The starting design is a 121-residue nanobody that sits against a DUF4157 domain-containing protein from Orenia metallireducens, using CDR2, CDR3 and part of its framework. All structures and binding changes here are computed, not measured.

Target sequence: MQLRHVKKTAKKAGIGLKGVKVKIVRDPDLMGRDLYGYAGGNRIQLYPDAFSSRENLVKTLGHERMHIYQESIFGKPKDTTTLNKFEKAAYGSEEMWWDHYLNNKGK

Starting nanobody: QVQLQESGGGLVQPGGSLRLSCAASGRISSSDIMSWFRQAPGKEREFVATATSAESIRFYADSVQGRFTVSRDNAKNTVYLQMNSLKPEDTAVYYCAIGKGKSYYAIYDYWGQGTQVTVSS

Numbering runs sequentially along each chain, not by an antibody scheme. CDR2 lies against target D27, L30, R33, L35, Y38 and Y47, while CDR3 reaches target H63, L83 and E87. Framework F37 rests on target T80 and L83, and framework F47 pairs its backbone with that of target K78. Each step mutates the running best, initially this nanobody.

Is binding impaired by D32N/T52S, given that D32 has no steady partner and T52 rests on target L35? Not at all; predicted binding is enhanced, and this becomes the running best. N32 also lacks a steady partner and S52 only grazes L35, so the contacts do not explain the gain.

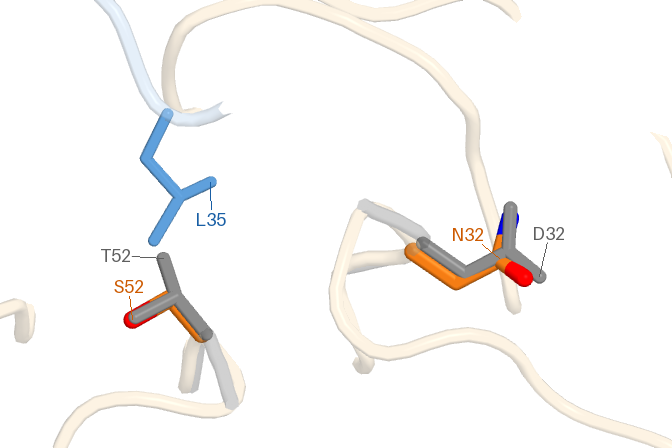
D32N/T52S with target L35; in close-ups, old side chains are gray, new ones orange and target residues blue. Dashes in these pictures mark polar contacts in a single prediction; the text follows the consensus of the predictions, so the two can differ.

Does I57V/Y105N improve, impair or maintain binding? I57 lies against target L30 and Y47, while Y105 nestles among target H67, P77, L83, F86 and E87 and hydrogen-bonds to E71. The prediction is severe impairment, with no reliable pose. Shrinking both side chains may cost packing.

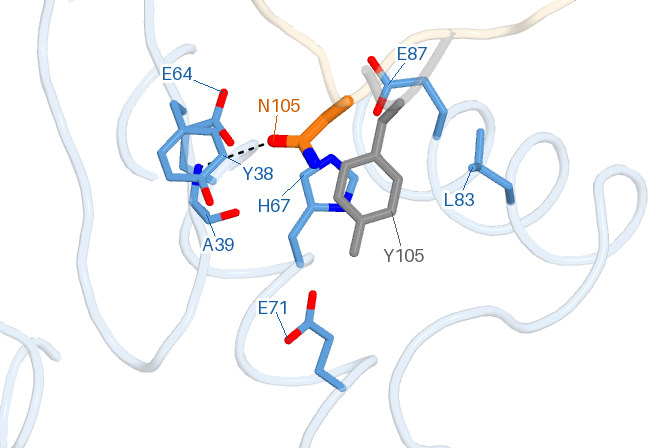
Y105N with target Y38, H67, E71, L83 and E87.

How does binding shift with G101N/I107L, where G101 brushes target E87 and Y91 and I107 leans on target K88? Predicted binding shifts far downward. The variant cannot be placed with confidence, and neither mutation can be singled out.

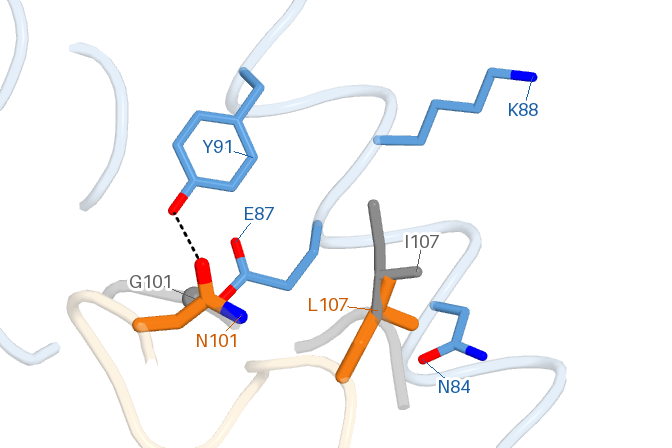
G101N/I107L with target N84, E87, K88 and Y91.

Does binding go down after K102H/Y105S? Besides replacing the same tyrosine, this removes a lysine that touches target H63 and Y91, bonds to E87 through a backbone hydrogen bond and forms a salt bridge with E94. Yes, predicted binding drops steeply, and no dependable pose emerges. Losing the charge pair, the ring or both could be responsible.

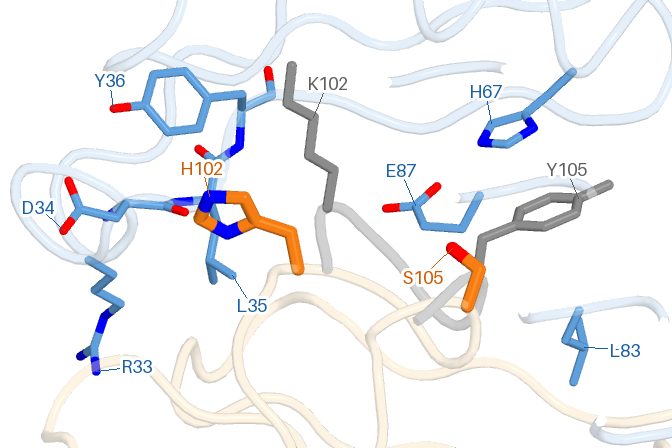
K102H/Y105S laid onto the earlier pose, with target Y36, H67, L83 and E87.

Which direction does affinity move with Y105N alone, which removes the ring lying between target H67 and L83? Sharply downward, in the prediction. The pose is uncertain, but this version of the nanobody seems to rely on the tyrosine's contacts.

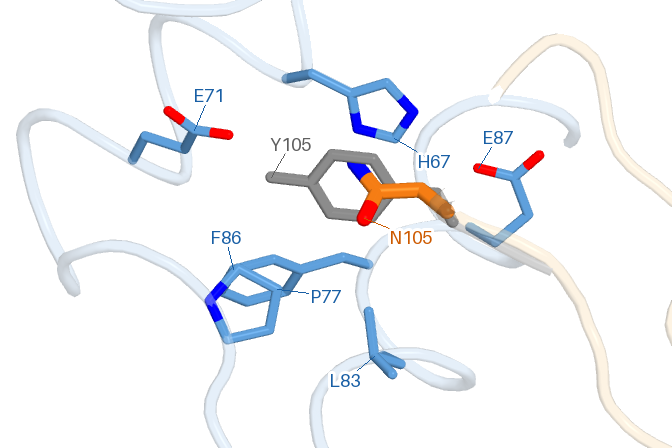
Y105N with target H67, E71, P77, L83, F86 and E87.

Is Y105L, which offers that same target pocket a leucine, worse at binding than the running best? Yes, it is predicted to be worse. L105 keeps only target H67 and L83, suggesting that leucine replaces just part of the ring's packing. Elsewhere, N32 gains a hydrogen bond to the backbone of target D34, while S53 loses one to target R33 and I107 leaves target K88.

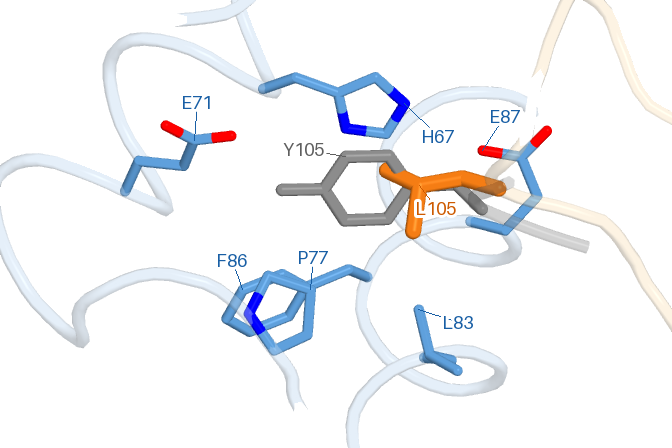
Y105L with target H67, E71, P77, L83, F86 and E87.

Is binding impaired by G101F, which adds a ring where glycine skims target E87 and Y91? Yes, predicted binding is impaired, although F101 settles against target L35 and Y47. The loop may need glycine's flexibility or small size more than extra packing.

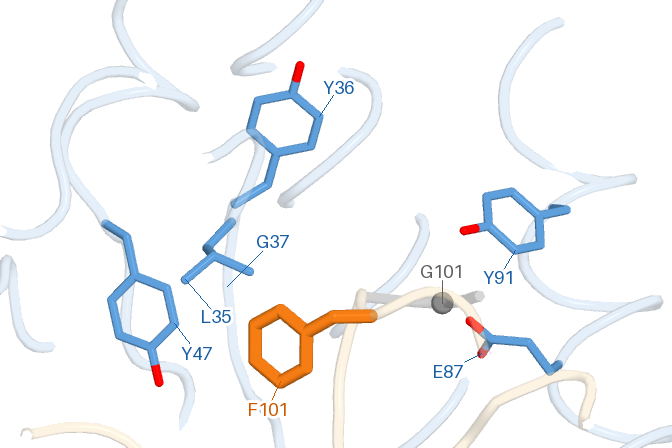
G101F with target L35, Y47, E87 and Y91.

Would you expect S31Y/E55P to improve, impair or maintain binding? S31 lightly touches target R33, D34 and L35, and E55 grazes target D29. It is predicted to improve binding, and both mutations are carried forward. Y31 has no steady partner and P55 just reaches target D29 and R33, but N32 now hydrogen-bonds to the target backbone at R33 and D34. S53 loses a hydrogen bond to target R33, and I107 leaves target K88. Repositioning CDR1 or removing an acid near target D29 may help, though this step cannot separate the two.

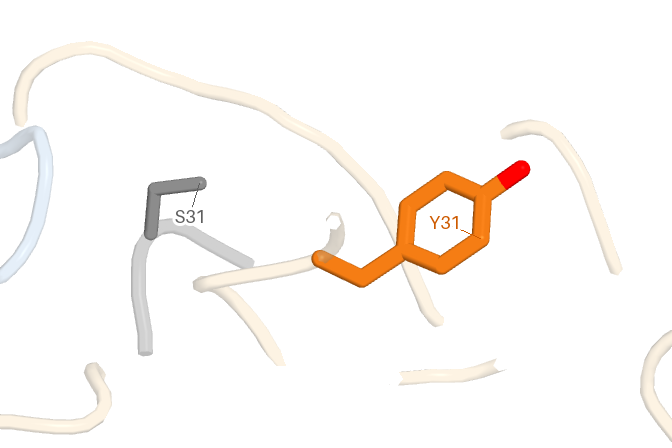
S31Y, with the old binder laid onto the new pose and no target residue close enough to draw.

How does binding shift with Y105N on this running best, where the tyrosine still fills its pocket and bonds to target E71? Predicted binding shifts upward, and the mutation is kept. N105 rests on target L83 and hydrogen-bonds to its backbone. D62 gains a salt bridge with target K76 and K102 a backbone bond with target G37, while F37 leaves target L83 and Y104 leaves target K76. The same mutation did badly before S31Y/E55P, so that pair may permit a different seating that suits asparagine.

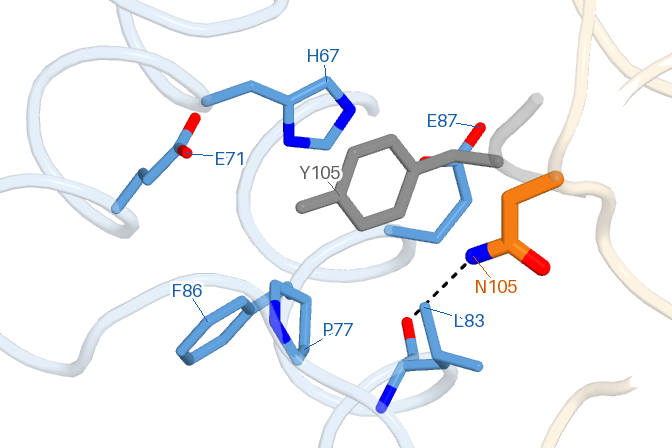
Y105N with target H67, E71, P77, L83, F86 and E87.

Does binding go down after I33T/F59P, where I33 grazes target L35 and F59 lies against target Y38? Yes, predicted binding falls a long way, with no trustworthy pose. Proline may both remove aromatic packing and distort the backbone, though I33T could contribute.

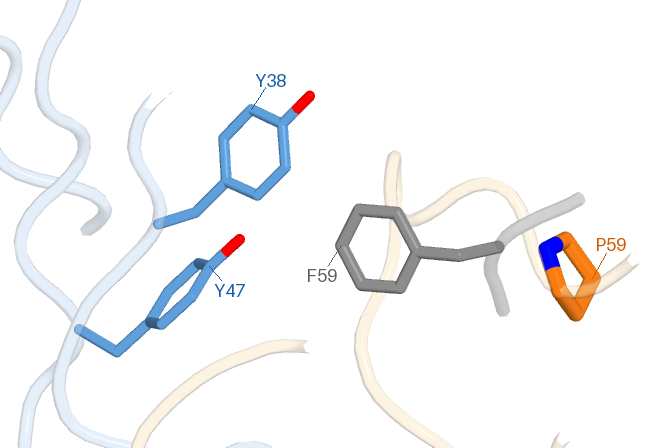
F59P with target Y38 and Y47.

Which way does affinity move with S53P, at a serine that makes a backbone hydrogen bond to target R33? Computed affinity moves far downward, and the placement is unresolved. Proline lacks an amide hydrogen and restricts the backbone, either of which could disrupt this contact.

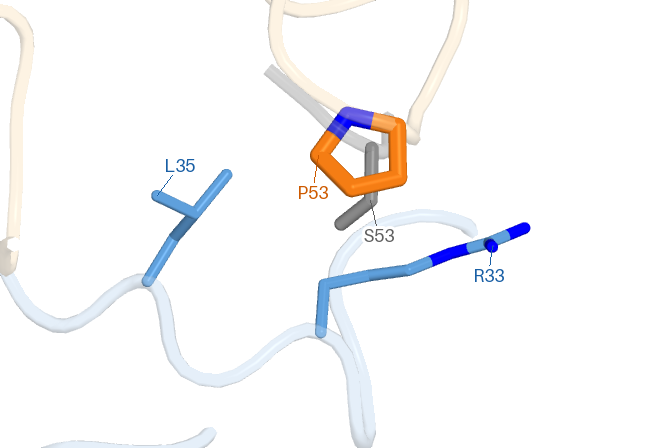
S53P with target R33 and L35.

Is S56N/F59G worse than the running best, in which S56 hydrogen-bonds to target D27 and F59 meets target Y38? Yes, its predicted binding is much worse. N56 keeps the bond, but G59 has no steady contact, making the missing ring the likelier cause. Although W111 picks up target T80, A54 leaves target R33 and N105 loses its bond to target L83.

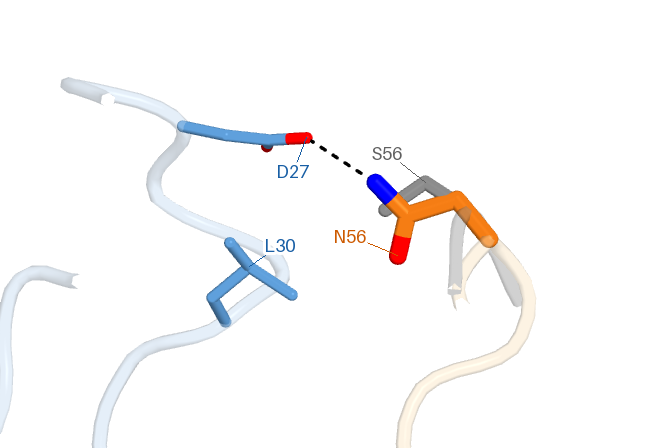
S56N with target D27 and L30.

Is binding impaired by N32S, which shortens the side chain bonded to the backbone of target R33 and D34? Yes, heavily, according to the prediction, and no convincing pose is found. Serine may be too short to bridge both backbone groups.

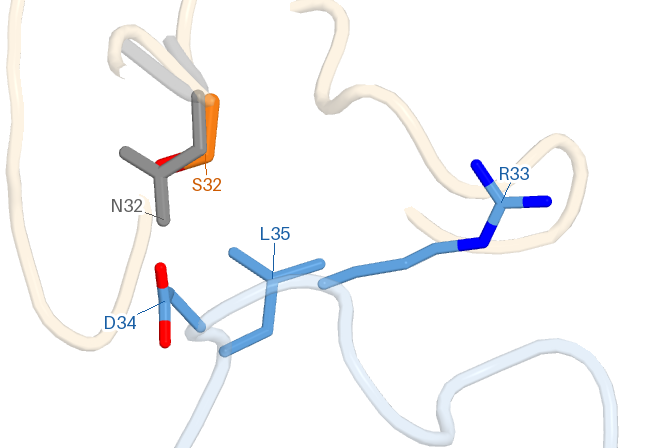
N32S with target R33, D34 and L35.

Does S52G/G101D improve, impair or maintain binding? S52 now rests on target L35, and G101 skirts target D34, L35 and Y91. It is expected to impair binding greatly, and the pose is unreliable. Glycine may loosen CDR2, while aspartate may constrain CDR3 or repel target D34.

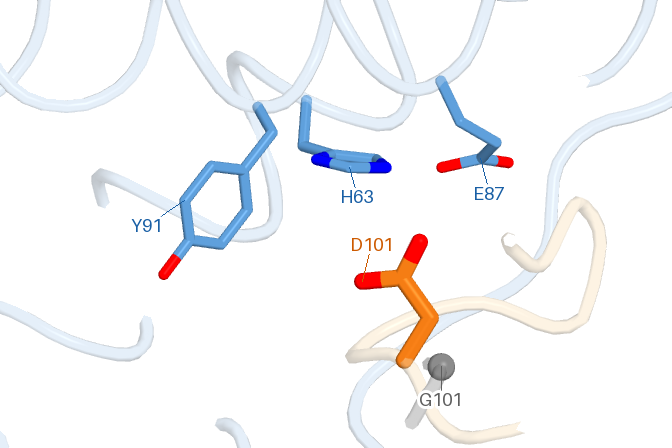
G101D with target H63, E87 and Y91.

How does binding shift with N105G, which deletes the side chain holding target L83? Modelled binding shifts steeply downward. G105 merely brushes target E87, and the bridge from D62 to target K76 disappears. The asparagine therefore seems to supply a useful contact rather than simply making room.

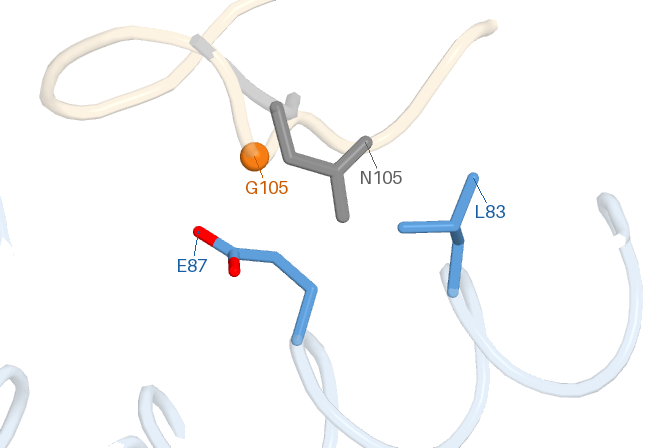
N105G with target L83 and E87.

Does binding go down after S56H/Y104F, where S56 bonds to target D27 and Y104 contacts target Y38 and L83? Yes, predicted binding drops sharply, leaving no clear pose. Histidine's bulk or the missing tyrosine hydroxyl could matter, but neither is tested alone.

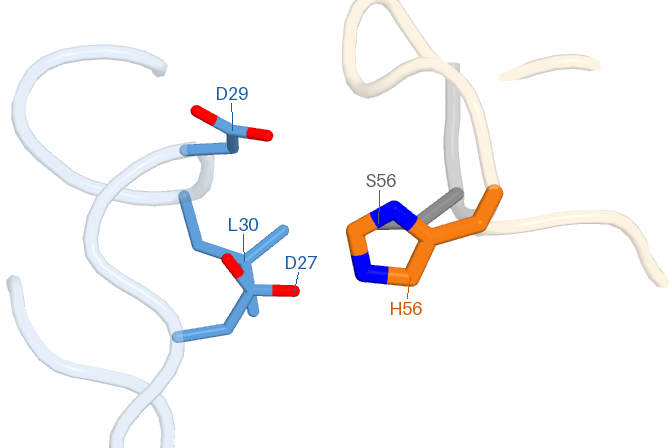
S56H with target D27, D29 and L30.

Which direction does affinity move with I107D, now that I107 lies against target E87 and Y91? Far downward, by computation. No pose is dependable, but an acid would plausibly lose nonpolar packing and repel E87.

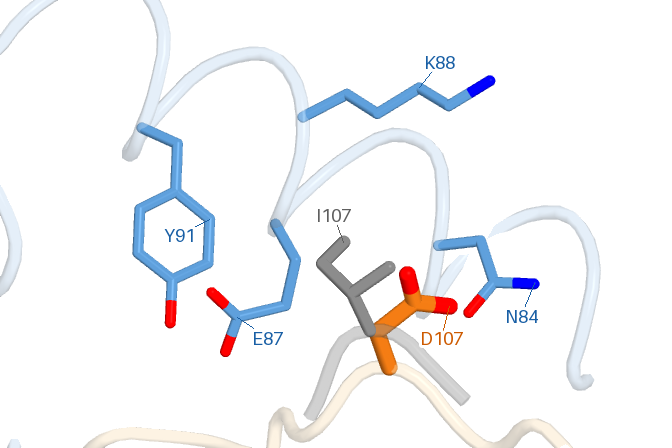
I107D with target N84, E87, K88 and Y91.

Is I57Y/A106G worse than the running best, where I57 meets target L30 and Y47 and A106 grazes target E87? Yes, it is predicted to bind far worse. Y57 keeps both partners and adds target L35, G106 still grazes E87, and S53 and W111 gain contacts with target R33 and T80, respectively. However, S52 leaves L35, and framework R45 and F47 lose their backbone bonds to target T80 and K78. The larger ring may tilt the nanobody, or glycine may loosen CDR3.

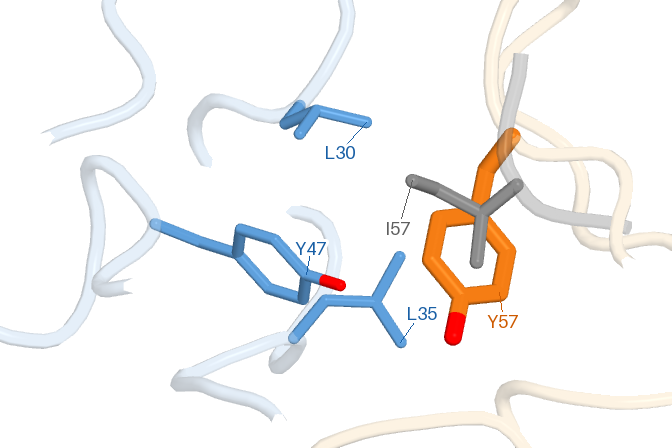
I57Y with target L30, L35 and Y47.

Is binding impaired by I107H, which puts a polar ring in place of the isoleucine against target E87 and Y91? Yes, predicted binding is badly impaired, with no credible placement. Together with I107D, this suggests a need for isoleucine's shape and nonpolar surface.

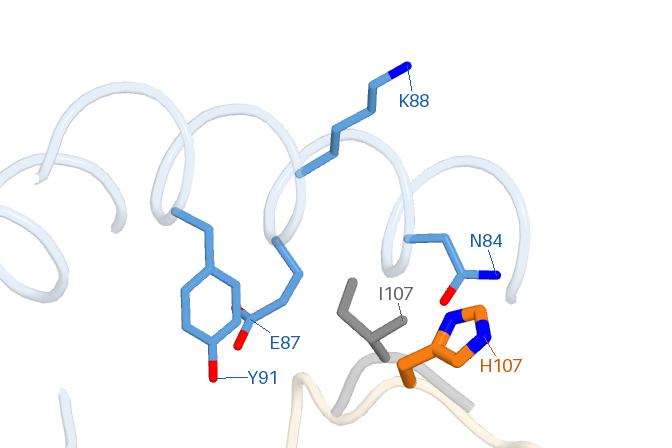
I107H with target N84, E87, K88 and Y91.

The best design overall carries S31Y/D32N/T52S/E55P/Y105N. It has a confidently modelled interface and is predicted to bind far better than the start.

Its sequence: QVQLQESGGGLVQPGGSLRLSCAASGRISSYNIMSWFRQAPGKEREFVATASSAPSIRFYADSVQGRFTVSRDNAKNTVYLQMNSLKPEDTAVYYCAIGKGKSYNAIYDYWGQGTQVTVSS

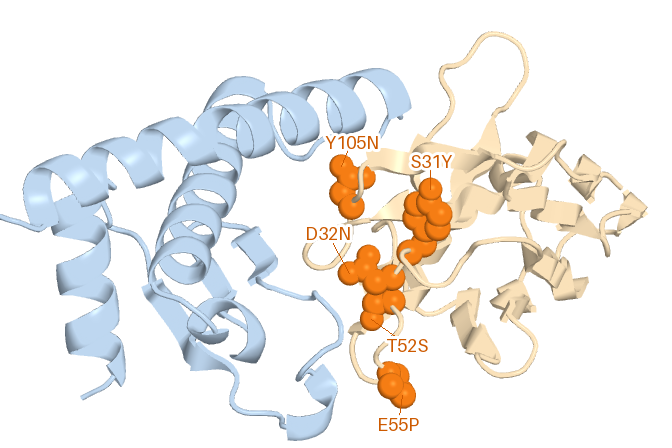
The final complex, with the target pale blue, the binder pale orange and side chains that differ from the start as orange spheres.

For this target, the predictions favor a binder that hydrogen-bonds to exposed backbone: N32 to target R33 and D34, K102 and S103 to the target's Y36–G37 stretch, N105 to target L83, and framework R45 and F47 to target T80 and K78. Asparagine at 105 is favored only with S31Y/E55P present; without that pair, tyrosine does better.

Around those bonds, the favored design keeps isoleucine at 57 against target L30 and Y47, an aromatic ring at 59 against target Y38, and isoleucine at 107 against target E87 and Y91. A small polar residue at 56 meets target D27, while K102 and D62 pair with target E94 and K76. The predictions argue against replacing G101, shortening N32 or N105, putting proline at 53 or making 107 polar. Removing the ring at 59 or adding one at 57 also looks unfavorable, though those mutations are seen only alongside others.